# Fitting a minibinder to a STAS/SEC14 domain

Target, a STAS/SEC14 domain-containing protein from Christiangramia (possibly a single domain of it): MSASQKQVELGFVNLSFYKDHVISSIKEGSVIELEEINALLNECKKFFGDKPHIYISIRKNNYNVNPLMYSLLNDYKALKGIAIVTGKPQTLSTAIFESKFAHLPFKVFVNLEEAKLWVKNAI

Starting minibinder, 63 residues: NPSRFFSRKMVKRAFENILEVYEEVKGNPGQQEMTRQILRSLYDLFGEKLSEEDKETIRRIAQ

Computed backbone of the complex, before any changes:
């Protein structure tokens, strides 16, 4: 794995920042609501500014995202896509429902390396 | 403050987006109920950025 340019821990999540993407590993049992999304957005704005990037969520742990957050992020110009990385079959059906609220590229991958390749093609 | 990321226009567009999903999933009672819960979340978190008309719509659909 390549070294990240910056790592940030926010209690509920570890963020690893790269030039054109951030890798998010959310803690088991977390519920992602407004406060968590605002903290994530603040960190992404600090690192990327207005530069195009992709958010990669590693979903090896159980946690919940309120899809309202995707509806709110549709106007965030710097965010060019969302990648979900998981080996769990149940995450696919959840991701399909979540994708209904996202009007930006939204893809599910079984491993991180495929998601990173997608980043190179999407930006 | 984190609310600066979410203008009244963004909240209005999110409301419109969620209503579109609500109509799309009317044939699926489980997804329809989940979408009602999402509307309630919008109301609870962003009620001050919603018009009275839009808040009334949420109350009617998701109460």
């Amino acid at each position: 794995m390549s070294a990240s340019q910056k790592q940030v821990e926010l209690g509920f999540v570890n963020l690893s920042f790269y030039k054109d993407h951030v890798i998010s590993s959310i803690k088991e049992g977390s519920v992602i609501e407004l406060e968590e999304i605002n903290a994530l957005l603040n960190e992404c704005k600090k690192f990327f500014g207005d530069k195009p990037h992709i958010y990669i969520s590693i979903r090896k742990n159980n946690y919940n995202v309120n899809p309202l957050m995707y509806s709110l992020l549709n106007d965030y110009k710097a965010l060019k896509g969302i990648a979900i990385v998981t080996g769990k079959p149940q995450t696919l059906s959840t991701a399909i429902f979540e994708s209904k609220f996202a009007h930006l590229p939204f893809k599910v991958f079984v491993n991180l390396e495929e998601a990173k390749l997608w980043v190179k093609n999407a930006i | 403050n984190p609310s600066r990321f979410f203008s009244r226009k963004m909240v209005k567009r999110a409301f419109e987006n969620i209503l579109e999903v609500y109509e799309e999933v009317k044939g699926n009672p489980g997804q329809q109920e989940m979408t009602r819960q999402i509307l309630r979340s919008l109301y609870d978190l962003f009620g001050e950025k919603l018009s009275e008309e839009d808040k009334e719509t949420i109350r009617r659909i998701a109460q």

The site is mostly helical. Target L34, P67, L68, L72, F97 and F101 offer hydrophobic surface, alongside polar N38, N66, S71 and H103 and charged D75 and K100. The binder meets it with an N-terminal loop and two helices.

All structures and binding effects here are computed, and only experiments could confirm them. Each step makes replacements in the reference, the best design so far, and is compared with it.

## The helices and the surface around target F101

Problem 1. Binder E20, in helix 1, grazes target H103. What does E20Q do?

Solution. Computed binding holds about level, and the reference stays. Q20 also grazes H103, so the charge seems to matter little in this design.

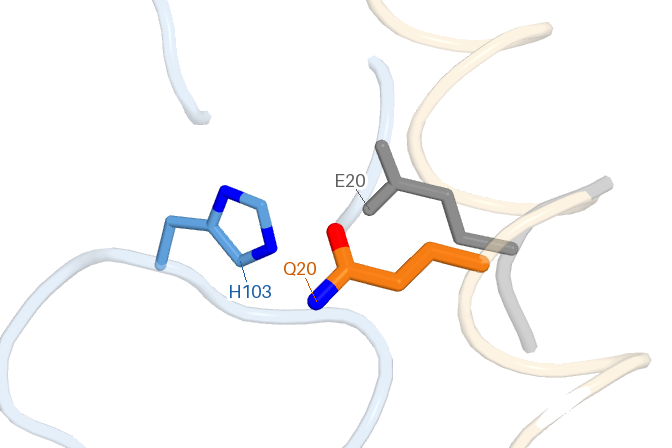
E20Q beside target H103, with the old side chain gray, the new one orange and target residues blue. These views use one predicted model apiece and draw its polar contacts as dashes; the description keeps to bonds found in a majority of the models.

Problem 2. Binder T35, in helix 2, rests against target F101. How does T35W fare?

Solution. Computed binding goes down sharply, so T35 stays. No reliable bound arrangement emerges, perhaps because tryptophan is too bulky here.

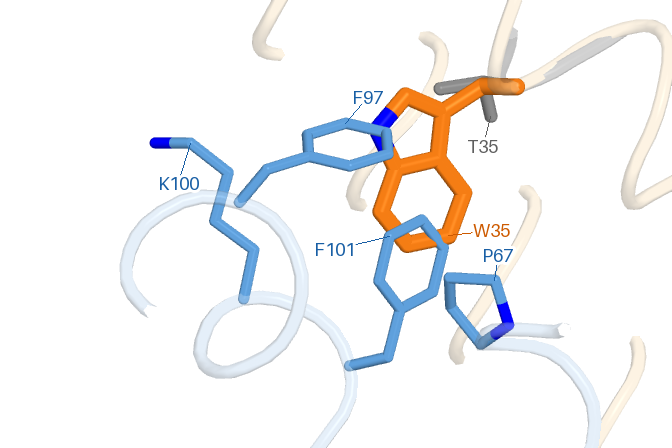
T35W overlaid on the reference pose, near target P67, F97, K100 and F101.

Problem 3. In binder helix 2, I38 contacts target P67, L68, F97 and F101, while L45 contacts target L34. What follows from I38V with L45M?

Solution. Computed binding goes up, making this the reference. V38 keeps all those partners except F97, and M45 brushes target E33, L34, N66, L68 and M69. A smaller branch and a flexible chain may fit more easily, but neither replacement is tested alone.

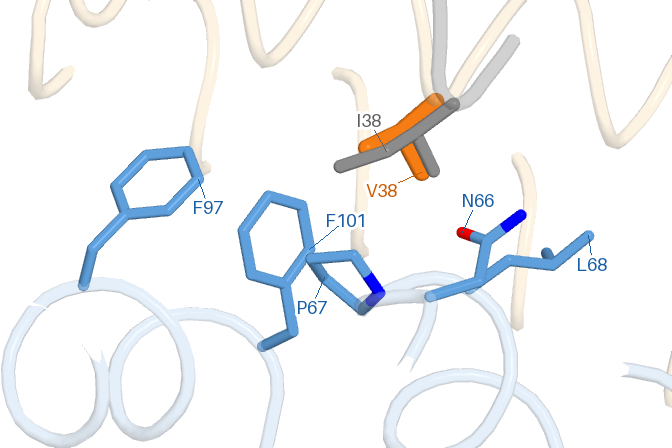
I38V among target N66, P67, L68, F97 and F101.

Problem 4. In binder helix 1, M10 touches target D75, and V21 touches target K100 and F101. What do M10D and V21E do together?

Solution. Computed binding goes far down, and both are discarded. The binder's placement becomes uncertain. D10 may repel D75, or E21 may bury a charge against F101.

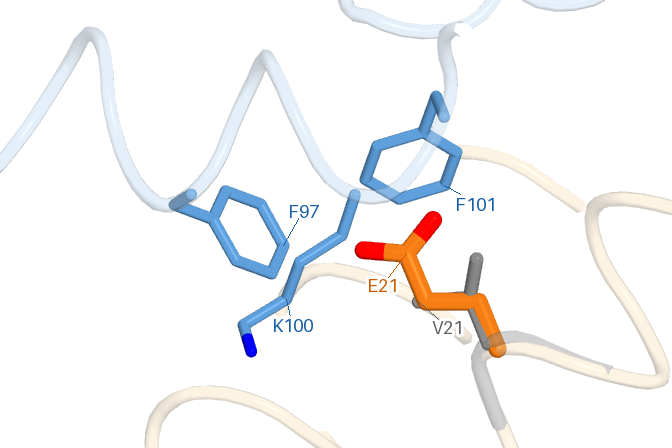
V21E overlaid on the reference pose, near target F97, K100 and F101.

Problem 5. In binder helix 2, M34 lies against target F97, and S41 hydrogen-bonds to target N66. What about M34Q with S41A?

Solution. The pair sends computed binding steeply down and is dropped. No dependable complex is predicted. Glutamine is more polar and alanine lacks the hydroxyl, so either could be responsible.

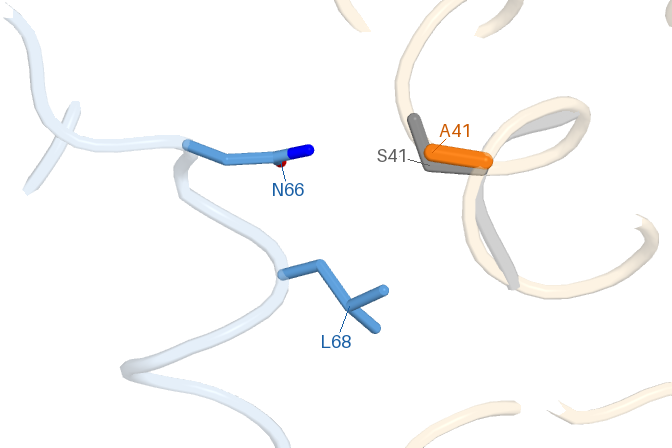
S41A overlaid on the reference pose, near target N66 and L68.

Problem 6. Binder I18, in helix 1, sits against target S71 and F101. What is the effect of I18H?

Solution. Computed binding goes down heavily, and I18 remains. The bound position is unclear; a polar ring probably substitutes poorly for a hydrophobic branch.

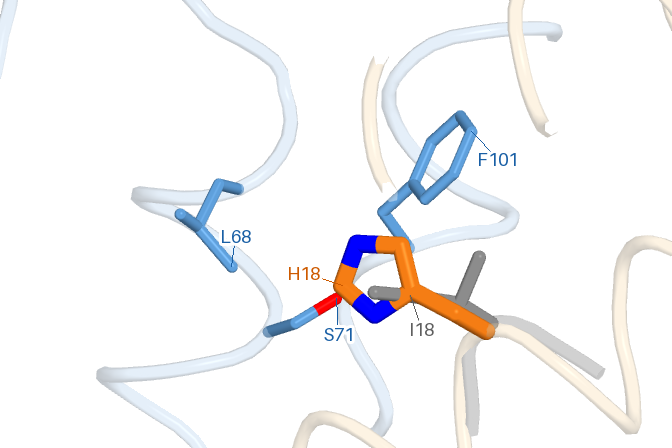
I18H near target L68, S71 and F101.

Problem 7. Binder E24, in helix 1, forms a salt bridge with target K100. How does E24Y compare?

Solution. Computed binding goes far down, so E24 is kept. The variant finds no convincing placement, plausibly because neutral tyrosine cannot supply the charge pair.

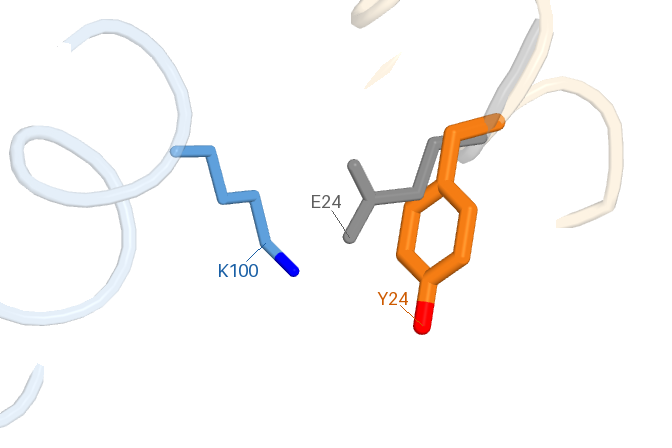
E24Y overlaid on the reference pose, beside target K100.

## The target's H103 edge and binder helix 2

Problem 8. Binder N17, in helix 1, contacts target S71, F101 and H103, hydrogen-bonding to S71 and H103. What does N17L do?

Solution. Computed binding goes up, and L17 enters the reference. It lies against F101 and H103 without those hydrogen bonds. Hydrophobic packing likely outweighs polar bonds that compete with water.

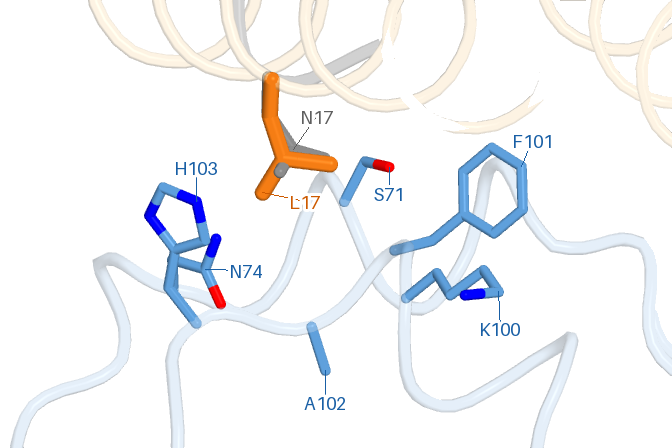
N17L near target S71, F101 and H103.

Problem 9. Binder E20 still grazes target H103. What does E20Q do in the present reference?

Solution. This time computed binding goes down sharply, and E20 stays. Q20 makes the same marginal contact, leaving the drop unexplained. A replacement that is neutral in one background need not be neutral in another.

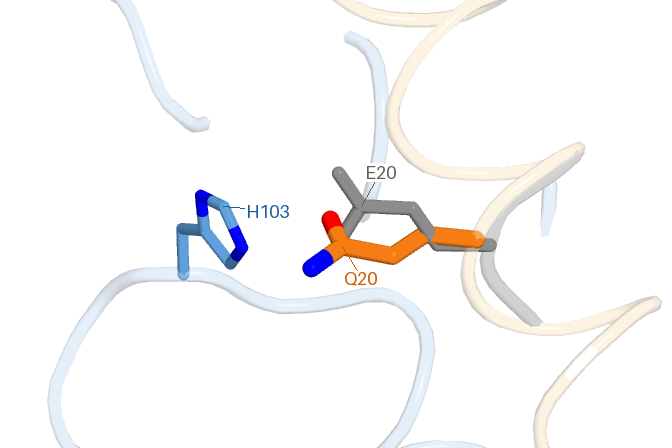
E20Q beside target H103.

Problem 10. Binder M34 rests on target F97. What happens with M34H?

Solution. Computed binding goes a long way down, leaving the reference unchanged. H34 still contacts F97, but a rigid, polar ring may cover it less well than methionine.

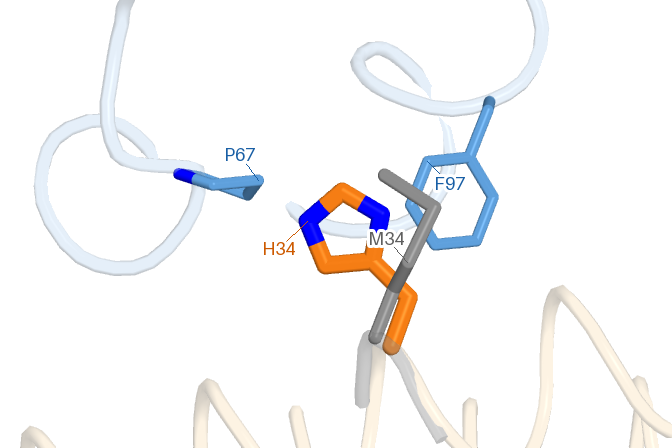
M34H near target P67 and F97.

Problem 11. Binder F46, in helix 2, spans target L34 and L72. How does F46I fare?

Solution. Computed binding goes down, so F46 remains. I46 keeps L34 but loses L72, while binder M45 gains target E33. Isoleucine seems too short to bridge both leucines.

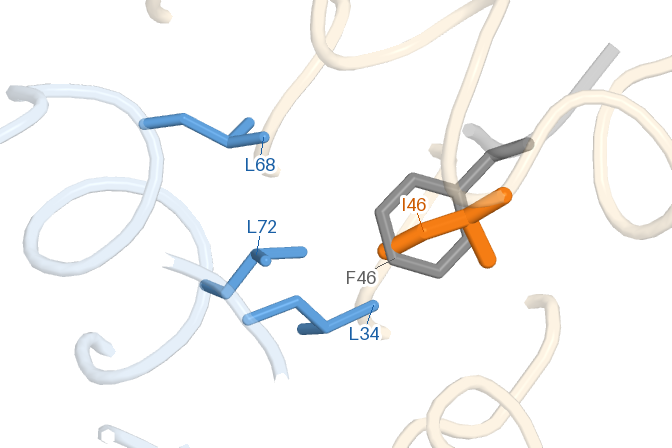
F46I near target L34, L68 and L72.

## The binder's N-terminal loop and helical contacts

Problem 12. Binder P2, in the loop, touches target L34, and its backbone hydrogen-bonds to target N38. What follows from P2F?

Solution. It takes computed binding down and is discarded. F2 touches L34 and N38 without the hydrogen bond. Binder A14 gains target L72, but binder F6 and F46 both lose target L34, suggesting that proline helps position the surrounding contacts.

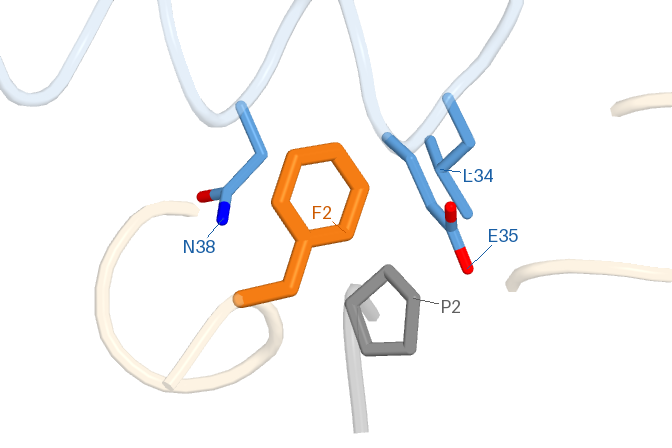
P2F near target L34, E35 and N38.

Problem 13. Back in helix 2, binder T35 meets target F101. What does T35F do?

Solution. Computed binding goes steeply down, and T35 stays. As with tryptophan, the complex cannot be placed reliably, which suggests too little room for an aromatic ring.

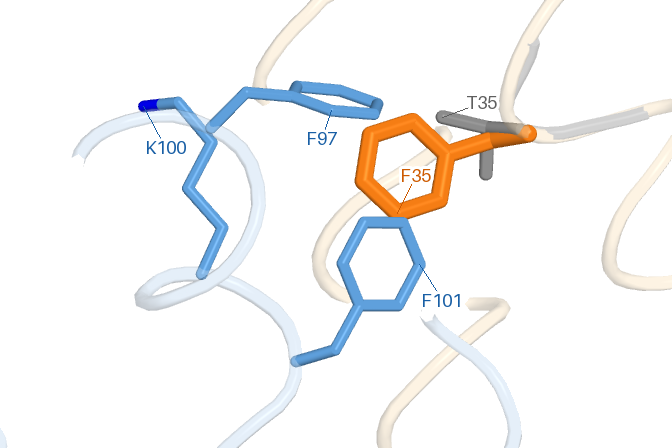
T35F overlaid on the reference pose, near target F97, K100 and F101.

Problem 14. In the reference, binder loop residue F5 leans on target N38. What about F5L?

Solution. Computed binding goes down, so F5 is retained. L5 also touches N38, and the contacts do not explain the difference.

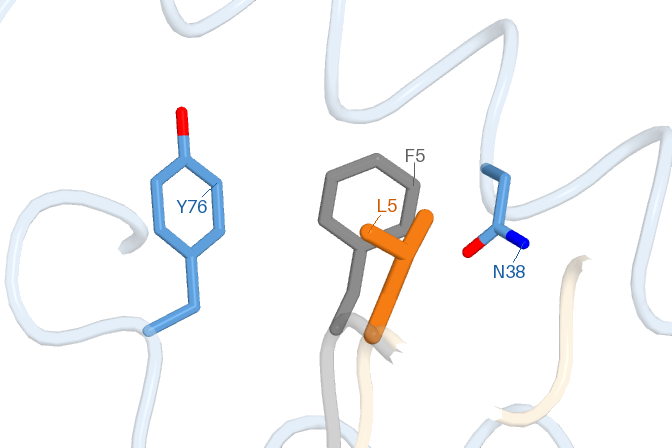
F5L near target N38 and Y76.

Problem 15. Binder F6, also in the loop, contacts target L34, L41 and L72. How does F6Y compare?

Solution. Computed binding goes up, giving a new reference. Y6 keeps L34 and L72, loses L41, and both touches and hydrogen-bonds to target N38. The added hydroxyl probably supplies a polar anchor while the ring stays packed.

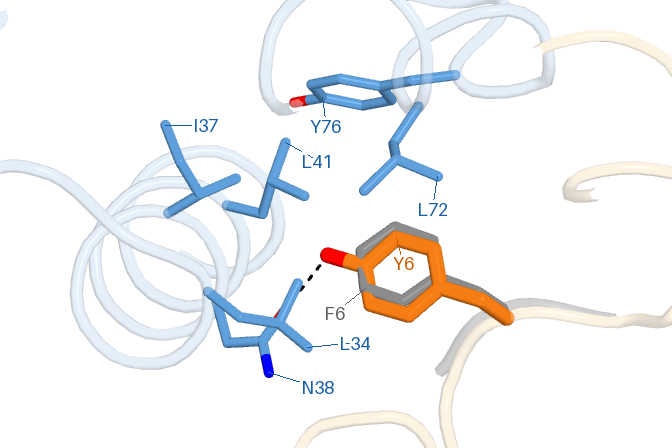
F6Y among target L34, N38, L41 and L72.

Problem 16. Binder Y6 contacts target L34, N38 and L72, and binder M10 touches target D75. What do Y6F and M10Q do together?

Solution. Computed binding goes far down, and neither is kept. F6 retains the packing but loses the N38 hydrogen bond. Q10 still touches D75 and adds a backbone hydrogen bond with target N74. Undoing the previous step probably accounts for part of the drop, and M10Q may add to it.

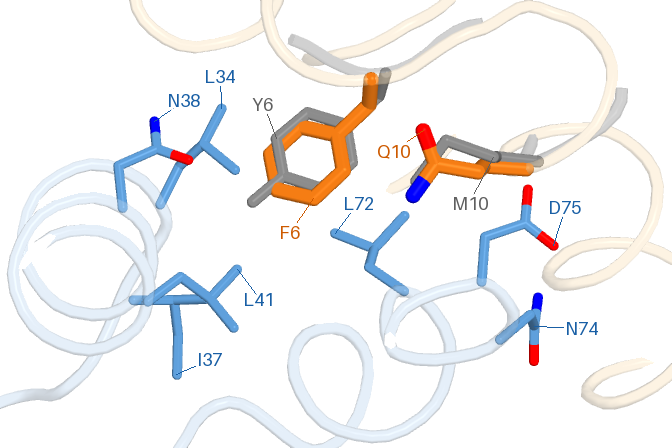
Y6F and M10Q near target L34, N38, L72, N74 and D75.

Problem 17. Binder S3, in the loop, only skims target L34. What is the effect of S3N?

Solution. Computed binding goes down, and S3 stays. N3 skims L34 too, so the contacts offer no explanation.

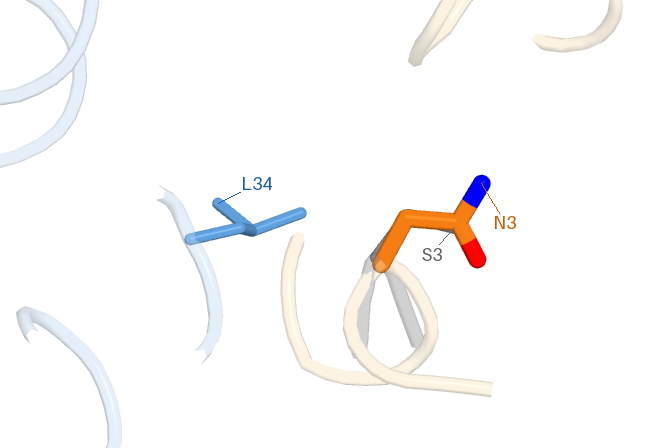
S3N beside target L34.

## The whole interface

The best design carries F6Y, N17L, I38V and L45M, and its computed binding is far above that of the start.

Final sequence: NPSRFYSRKMVKRAFELILEVYEEVKGNPGQQEMTRQVLRSLYDMFGEKLSEEDKETIRRIAQ

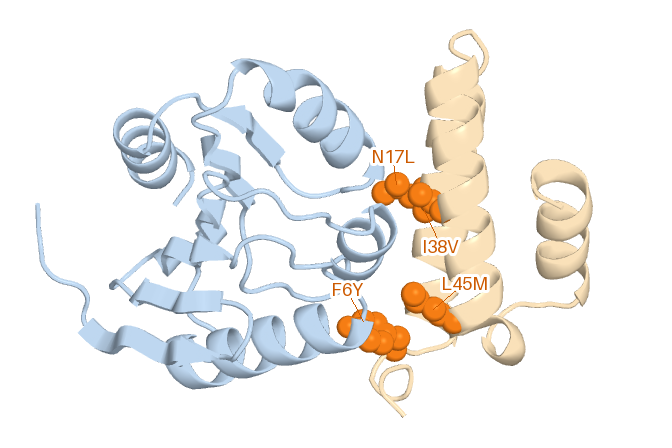
The final complex, with the target pale blue, the binder pale orange and side chains that differ from the start as orange spheres.

The predictions favor modestly sized, mostly hydrophobic side chains around target F101, supplied by binder L17, I18, V21, T35 and V38. Binder M34 covers target F97, binder M45 meets target M69, and the binder's aromatic Y6 and F46 each span target L34 and L72.

The favored polar contacts complement this packing. Binder Y6 and the P2 backbone hydrogen-bond to target N38, and acidic binder E24 pairs with target K100. Binder R13 pairs with target D75 and binder S41 bonds to target N66, though neither is tested alone.

The predictions disfavor aromatic bulk at binder position 35, histidine at 18 or 34, tyrosine at 24 and a shorter side chain at 46. Acids at 10 and 21 also fare badly as a pair. Binder S3, F5 and E20 are best retained, even though their modelled contacts do not show why.